# Reading Substitutions at a Nanobody Interface with an Hpt Domain-Containing Protein

The surface this binder covers is largely helical and greasy, with one acidic side chain standing among the apolar ones and a flexible N-terminal stretch along its edge. It belongs to an Hpt domain-containing protein from Hymenobacter; such domains typically pass phosphoryl groups along bacterial signaling relays. The binder is a nanobody, a single antibody domain that reaches its target mainly through three loops, CDR1 to CDR3. Every structure and every binding outcome below is computed, not measured in a laboratory.

Target sequence: MLARGRVRQNASAPPAPPTTTTIMVFSSPHPAPEVPLYHFDRLGRLGQNPAVVREIKALFVQLVPGQVRELKLAVEAGEWLAAEQGAHSLKSMFGNLGMDEIVAQLRQVEDLARQGTDQRQQQLIVQAIDHTATVVAQCFTQDLQPAH

Starting nanobody sequence: DVQLVESGGGLVQAGGSLRLSCAASGFTSSYYIDYWGRQAPGKGREWVSGIVSLSSSTAYASSVKGRFTISRDNAKNTLYLQMNNLKPEDTALYYCVKIDLERLFFSDSDDAFEYWGQGTQVTVSS

Residues are numbered sequentially along each chain. In the starting model, binder Y31 and I33 (CDR1) lie against target L59, Q62 and V52. CDR2 gathers around target E55, the acidic residue. In CDR3, binder F105 and F106 cover target I56, L59, L63, M93 and N96, while F113 reaches V7 in the N-terminal stretch. Each variant below is compared with the template, meaning the best design so far.

## D110Y + F113E

Both positions are in CDR3. D110 has no steady target contact in the template, whereas F113 packs against target V7. Introduce D110Y + F113E and what you get is a predicted decline in binding. The model does not settle on a placement for this variant, so its new contacts cannot be read. One plausible reason is that a charged glutamate is a poor replacement for an aromatic ring resting on valine, but the two substitutions were not separated. The template is unchanged.

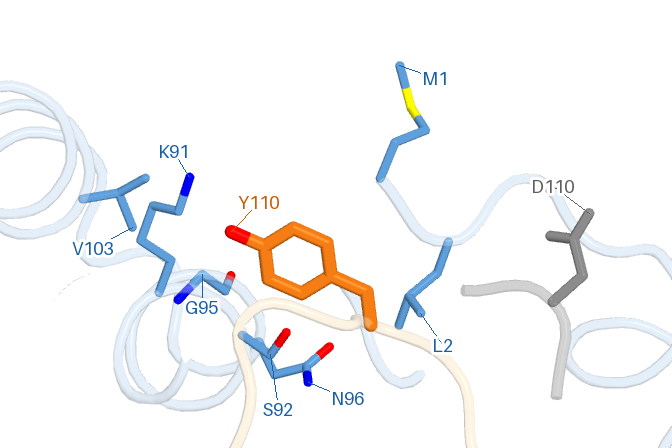
D110Y laid onto the earlier design's pose, with the old side chain gray, the new one orange and target residues including M1, S92 and N96 in blue. Each close-up shows one of several predicted models, with close polar atoms joined by dashes; the discussion ignores those that don't recur across predictions.

## L54W + A112E

L54, in CDR2, packs against target E55 and also bonds to it through its own backbone. A112, in CDR3, only grazes target R6. It seems that L54W + A112E, placed in the template, is unfavorable to predicted binding. Again the modelled placement is unsettled. Tryptophan's bulk may be hard to fit where leucine sat, though A112E could share the blame. Neither substitution is kept.

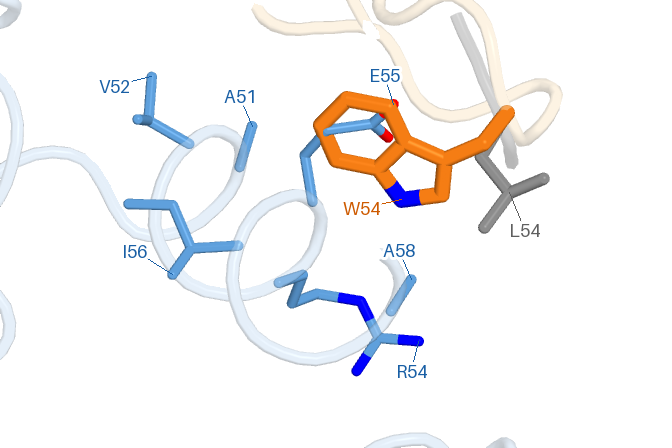
L54W laid onto the earlier design's pose, near target A51, V52, E55 and A58.

## S55T

This CDR2 substitution adds a single methyl group and keeps the hydroxyl. In the template, binder S55 lightly brushes target E55. Our model estimated that S55T diminished binding. With no reliable placement to inspect, the contacts do not explain why so small a change should matter. The template keeps S55.

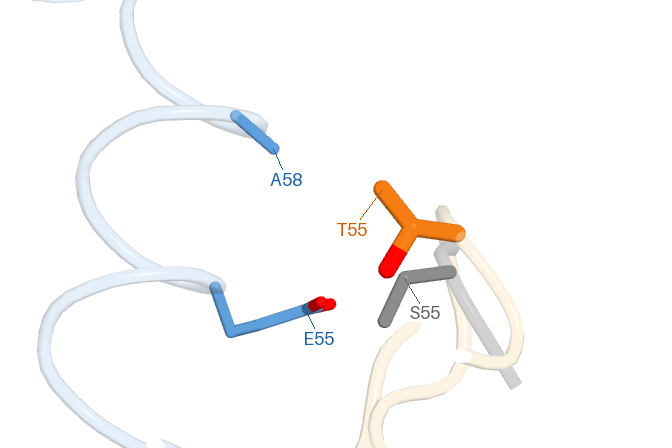
S55T in CDR2, near target E55 and A58.

## V52T

Binder V52, in CDR2, packs against target A51 and E55. Threonine is similar in size but carries a hydroxyl. Introduce V52T and what you get is no predicted shift in binding. T52 keeps both neighbors and adds a hydrogen bond to E55, while the whole pose moves and binder A112 and Q118 pick up target G5 and M1. The new polar contact may be offset by the loss of valine's greasier surface. V52 stays in the template.

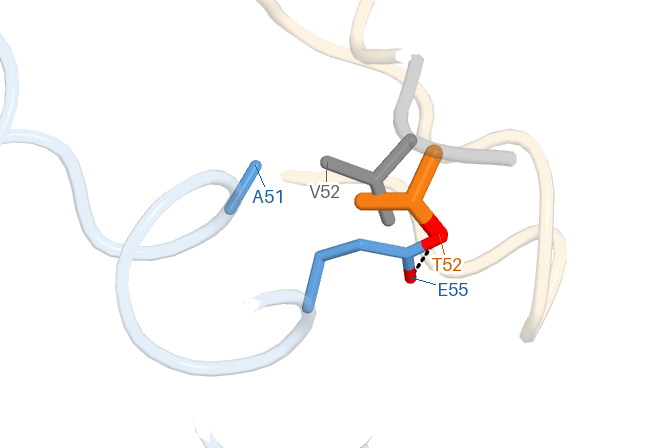
V52T in CDR2, near target A51 and E55.

## I33Y + L54V + F105L

This variant touches two loops besides CDR2. I33 (CDR1) packs against target V52; L54 (CDR2) packs against E55 and bonds to it through its backbone; F105 (CDR3) sits among I56, L59, M93 and N96. It seems that I33Y + L54V + F105L, placed in the template, is highly favorable to binding, a large predicted gain.

Y33 now reaches target L46 as well as V52, and V54 preserves the contacts of L54. L105 keeps its predecessor's neighbors, adds L43, and forms backbone hydrogen bonds with M93 and to N96. The pose shifts, bringing binder Y31 onto E55 and F106 onto V64. Leucine may simply suit this apolar pocket better than the larger phenylalanine, but the gain belongs to the set. All three substitutions enter the template.

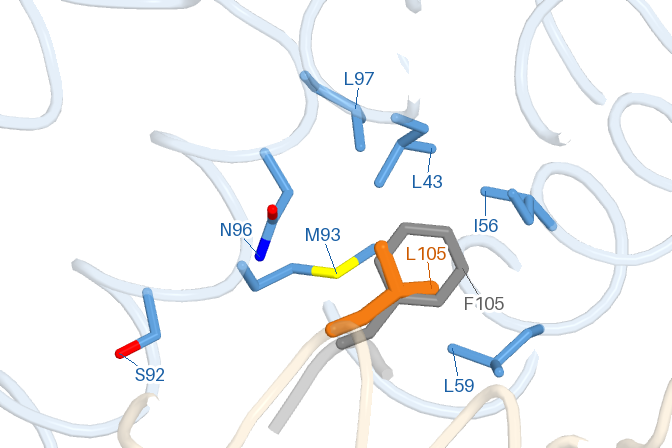
F105L in CDR3, among target L43, I56, L59, M93 and N96.

## S53T + S55D + F106Q

In CDR2, S53 hydrogen-bonds to target E55 through both backbone and side chain, and S55 brushes the same residue. In CDR3, F106 packs against L59, L63, V64, Q67 and M93. Our model estimated that S53T + S55D + F106Q strongly diminished binding.

T53 retains its bonds, and D55 forms a salt bridge with target R54. Q106, however, merely skims L63, S89, S92 and M93, and binder Y33 loses L46. W47 and V54 gain P17 and A58. A likely factor is that polar glutamine cannot replace phenylalanine's greasy contact, although the three substitutions were tested together. None is carried forward.

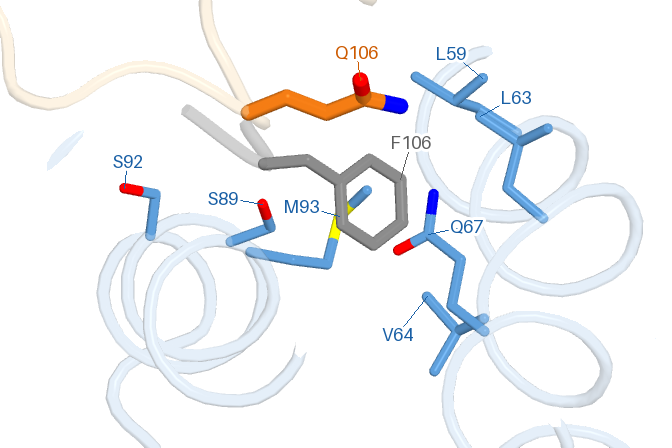
F106Q in CDR3, near target L59, L63, V64, Q67 and M93.

## V52T, on the updated template

The same substitution returns in a new setting. Binder V52 now packs against target A51, V52 and E55. Introduce V52T and what you get is a predicted improvement in binding. T52 gives up target V52 but holds A51 and E55 and adds a hydrogen bond to E55. The pose adjusts: binder S55 now bonds to E55 through backbone and side chain, and S57 packs against A51. A polar hydroxyl plausibly suits the acidic neighbor, and the altered surroundings may explain why the result differs from the earlier one. T52 joins the template.

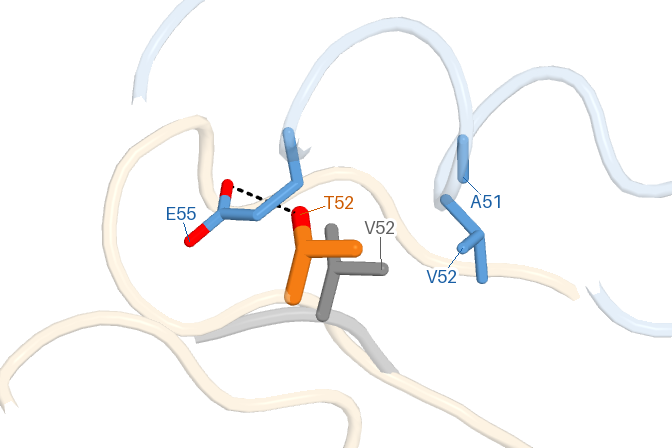
V52T on the updated template, near target A51, V52 and E55.

## F113Y

F113, in CDR3, now only grazes target R4 and G5. Tyrosine keeps the ring and adds a hydroxyl. It seems that F113Y, placed in the template, is inconsequential for predicted binding. Y113 packs against V7 and its side chain hydrogen-bonds to V7's backbone, yet the pose also shifts. The contacts alone do not show why these additions bring no gain. F113 remains.

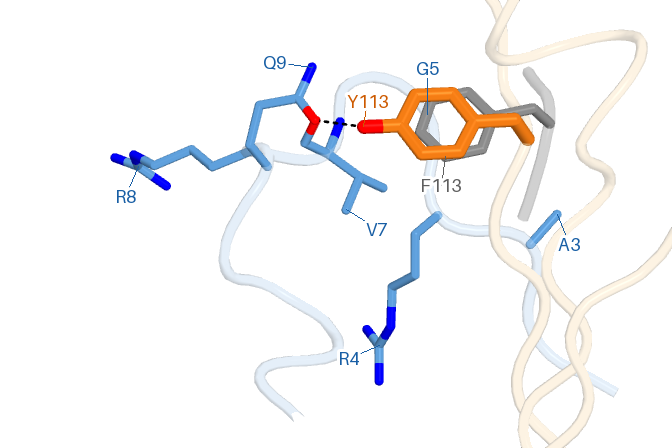
F113Y in CDR3, beside target R4, G5, V7 and R8.

## Y33L + S55T

Binder Y33 packs against target L46 and V52 and hydrogen-bonds to N49. Binder S55 bonds to E55 through backbone and side chain. Our model estimated that Y33L + S55T greatly diminished binding.

T55 keeps both bonds, but L33 retains only V52. Elsewhere, Y31 trades its packing on E55 and A58 for a hydrogen bond to Q62, S57 loses A51, and V54 gains A58 and L59. Leucine has neither tyrosine's ring nor its hydroxyl, which may account for much of the loss, though the pairing leaves some doubt. The template keeps Y33 and S55.

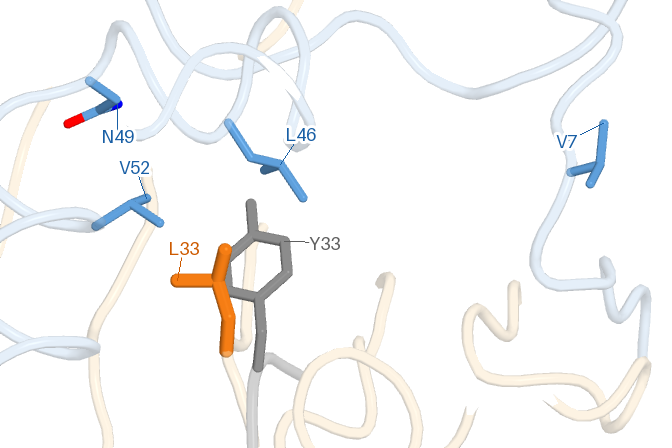
Y33L in CDR1, near target L46, N49 and V52.

## S55D + F106W + S107D

S55 again bonds to target E55 through backbone and side chain. F106 packs against L59, L63, V64, Q67, S89 and M93, and its neighbor S107 brushes S92. Introduce S55D + F106W + S107D and what you get is a predicted decline in binding.

D55 swaps its bonds to E55 for a salt bridge with R54. W106 gains a hydrogen bond to Q67 but loses L59 and V64, and D107 bonds to R6 through its backbone. The pose shift also costs Y31 its packing on E55 and A58, and Y33 its bond to N49, while Y33 gains A51 and V54 gains A58 and L59. Placing a negative aspartate near negative E55 may be unfavorable, but no single substitution can be blamed. The template is unchanged.

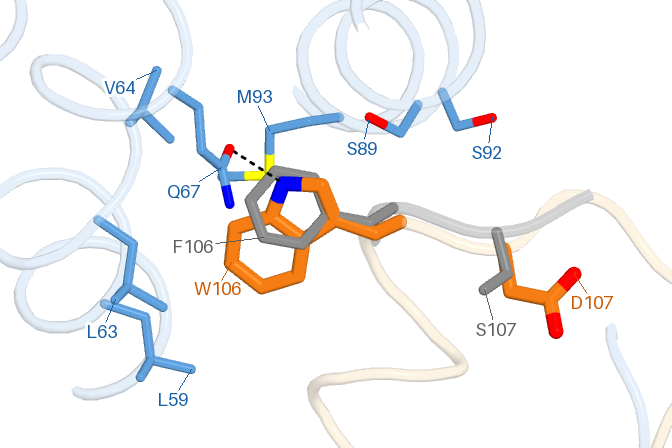
F106W and S107D in CDR3, near target L63, V64, Q67, S92 and M93.

## D110E

D110 still has no steady contact with the target, and glutamate keeps its negative charge on a longer side chain. It seems that D110E, placed in the template, is inconsequential for predicted binding. E110 just grazes target V7. With the charge preserved and so little contact before or after, a neutral result is unsurprising. D110 stays.

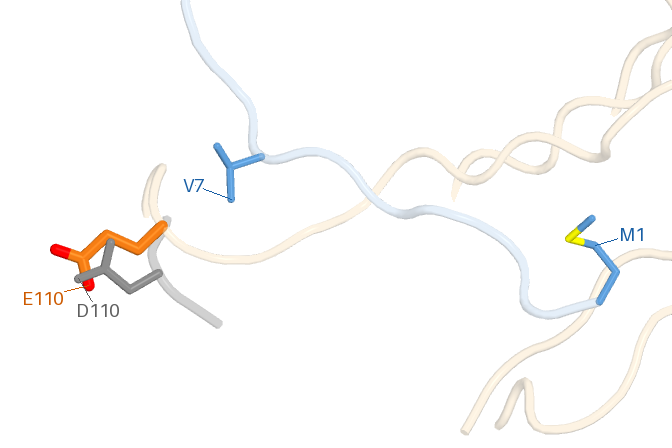
D110E in CDR3, near target M1 and V7.

## E102I + L104Q + Y115V

All three positions are in CDR3. E102 packs against target L59 and L63, L104 packs against L43, and Y115 has no steady contact. Our model estimated that E102I + L104Q + Y115V diminished binding. I102 keeps the same neighbors, Q104 adds L46 to L43, and V115 remains uninvolved, but the pose shifts and F106 loses L63. Polar glutamine may be less at home against leucines, yet these contacts explain the decline only partly. None of the three is kept.

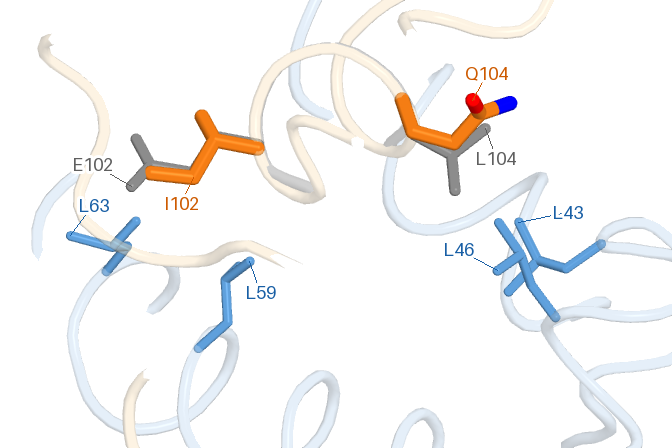
E102I and L104Q in CDR3, near target L43, L46, L59 and L63.

## Y31F + S55T

Y31, in CDR1, packs against target E55, A58, L59, Q62 and L63. S55 holds E55 through backbone and side chain. Introduce Y31F + S55T and what you get is a predicted improvement in binding. F31 keeps every neighbor, T55 keeps both bonds, and a small shift brings framework residue W47 onto P14. Losing a hydroxyl may suit the greasy patch under residue 31, but the pair was not separated. Both substitutions enter the template.

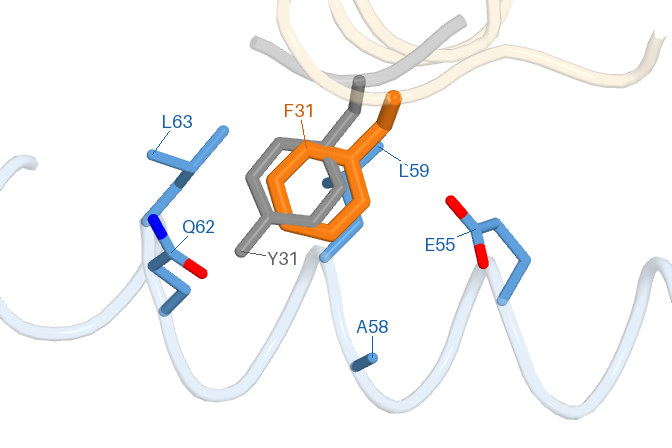
Y31F in CDR1, among target E55, A58, L59, Q62 and L63.

## Y32E + E102D + D111N

Y32, in CDR1, grazes target E55. In CDR3, E102 packs against L59 and L63, while D111 has no steady contact. It seems that Y32E + E102D + D111N, placed in the template, is unfavorable to predicted binding. E32 still grazes E55 and N111 touches nothing steadily, but D102 now only skims its two leucines, and F113 loses R8. Aspartate's shorter side chain may explain the weaker contact at 102; the share of each substitution is unknown. The template is unchanged.

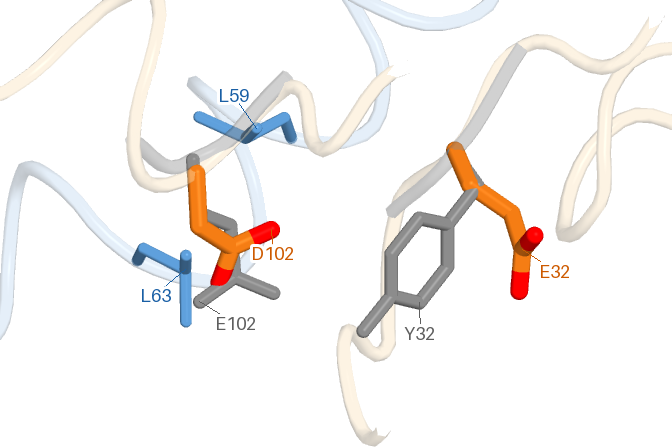
Y32E and E102D, shown with target L59 and L63.

## L105F

This variant restores the starting residue at one CDR3 position. L105 packs against target L43, I56, L59, M93 and N96, with backbone hydrogen bonds with M93 and to N96. Our model estimated that L105F diminished binding. F105 keeps most of its packing and the bond with M93, but loses L59 and the bond to N96; binder E102 loses L59 too. The larger ring may fit this site less well. L105 stays.

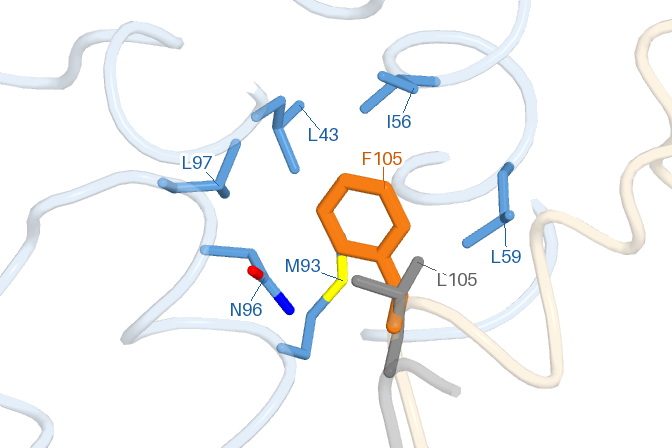
L105F in CDR3, among target L43, I56, L59, M93 and N96.

## L104F + D111N

L104 packs against target L43, and D111 has no steady contact. Introduce L104F + D111N and what you get is no predicted shift in binding. F104 spreads onto L46 as well as L43, and N111 grazes R6, but neighboring L105 loses L43. The larger apolar surface at 104 may be offset by that loss. Neither substitution is adopted.

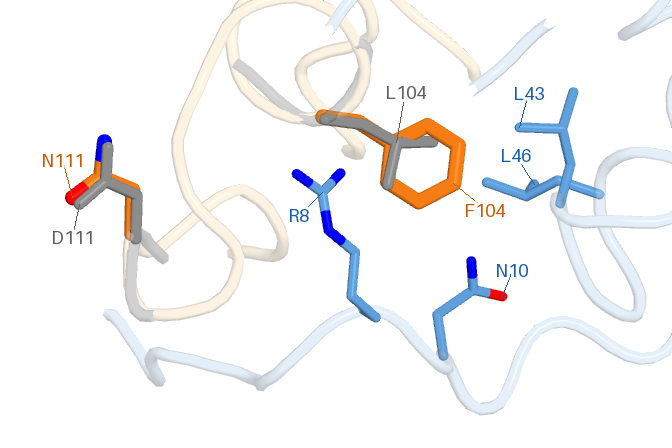
L104F and D111N in CDR3, near target L43, L46 and R8.

## D110K

Here the charge at 110 is reversed. D110 now grazes target R6. It seems that D110K, placed in the template, is inconsequential for predicted binding. K110 has no steady contact; D108 gains a backbone hydrogen bond to S92, while F113 loses R8. A position that touches so little probably has little influence, whichever charge it carries. D110 remains.

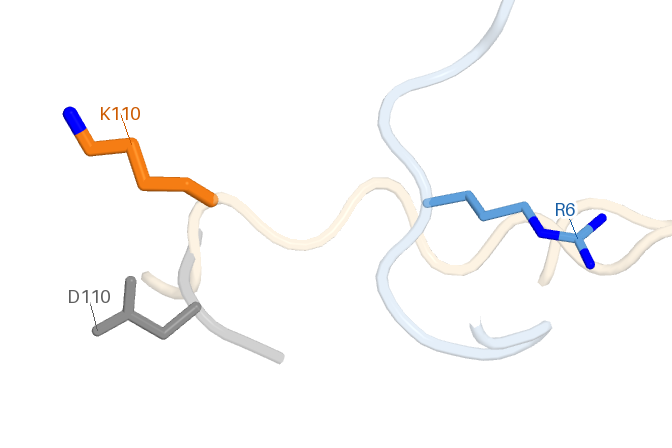
D110K in CDR3, near target R6.

## The final design

The best design overall is the template reached with Y31F + S55T. Relative to the start it carries Y31F, I33Y, V52T, L54V, S55T and F105L, and it is predicted to bind far better.

Final nanobody sequence: DVQLVESGGGLVQAGGSLRLSCAASGFTSSFYYDYWGRQAPGKGREWVSGITSVTSSTAYASSVKGRFTISRDNAKNTLYLQMNNLKPEDTALYYCVKIDLERLLFSDSDDAFEYWGQGTQVTVSS

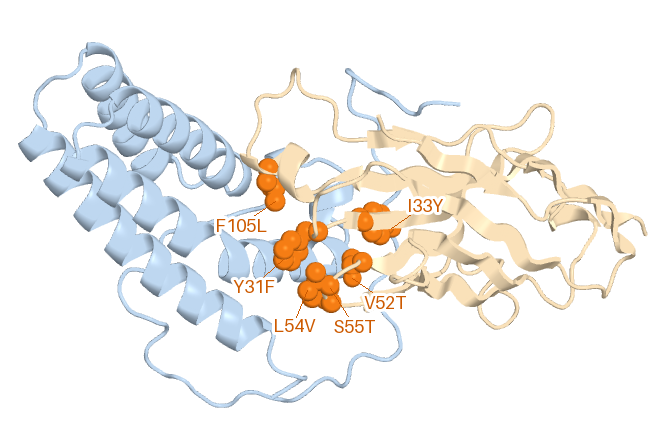
The whole final complex, with the target pale blue, the binder pale orange and the substituted side chains as orange spheres.

## What this target wants from a binder

The predictions favor a greasy CDR3 core. Position 105 prefers leucine to phenylalanine, the clearest lesson here because the reversal was tested alone. At 106, phenylalanine covers L59, L63, V64, Q67 and M93; variants with glutamine or tryptophan there fared worse, though always with other changes. At 104, an apolar residue looks the safer choice, since phenylalanine came through neutrally and glutamine arrived in a declining set.

CDR1 appears to want aromatic residues: F31 over the A58, L59 and L63 patch, and Y33, which can pack against V52 and hydrogen-bond to N49.

CDR2 should address E55 with small side chains and hydrogen bonds, as T52, S53, V54 and T55 do around it. Context matters: V52T was neutral at first and helpful later, and S55T declined alone but belonged to an improving pair. Aspartate at 55 is best avoided, since both variants containing it declined despite a salt bridge with R54, although neither isolates it.

Positions that touch little, such as 110, offer little leverage: glutamate and lysine were both neutral there. At 113, the predictions tolerate tyrosine in place of phenylalanine, while glutamate appeared only in a declining pair.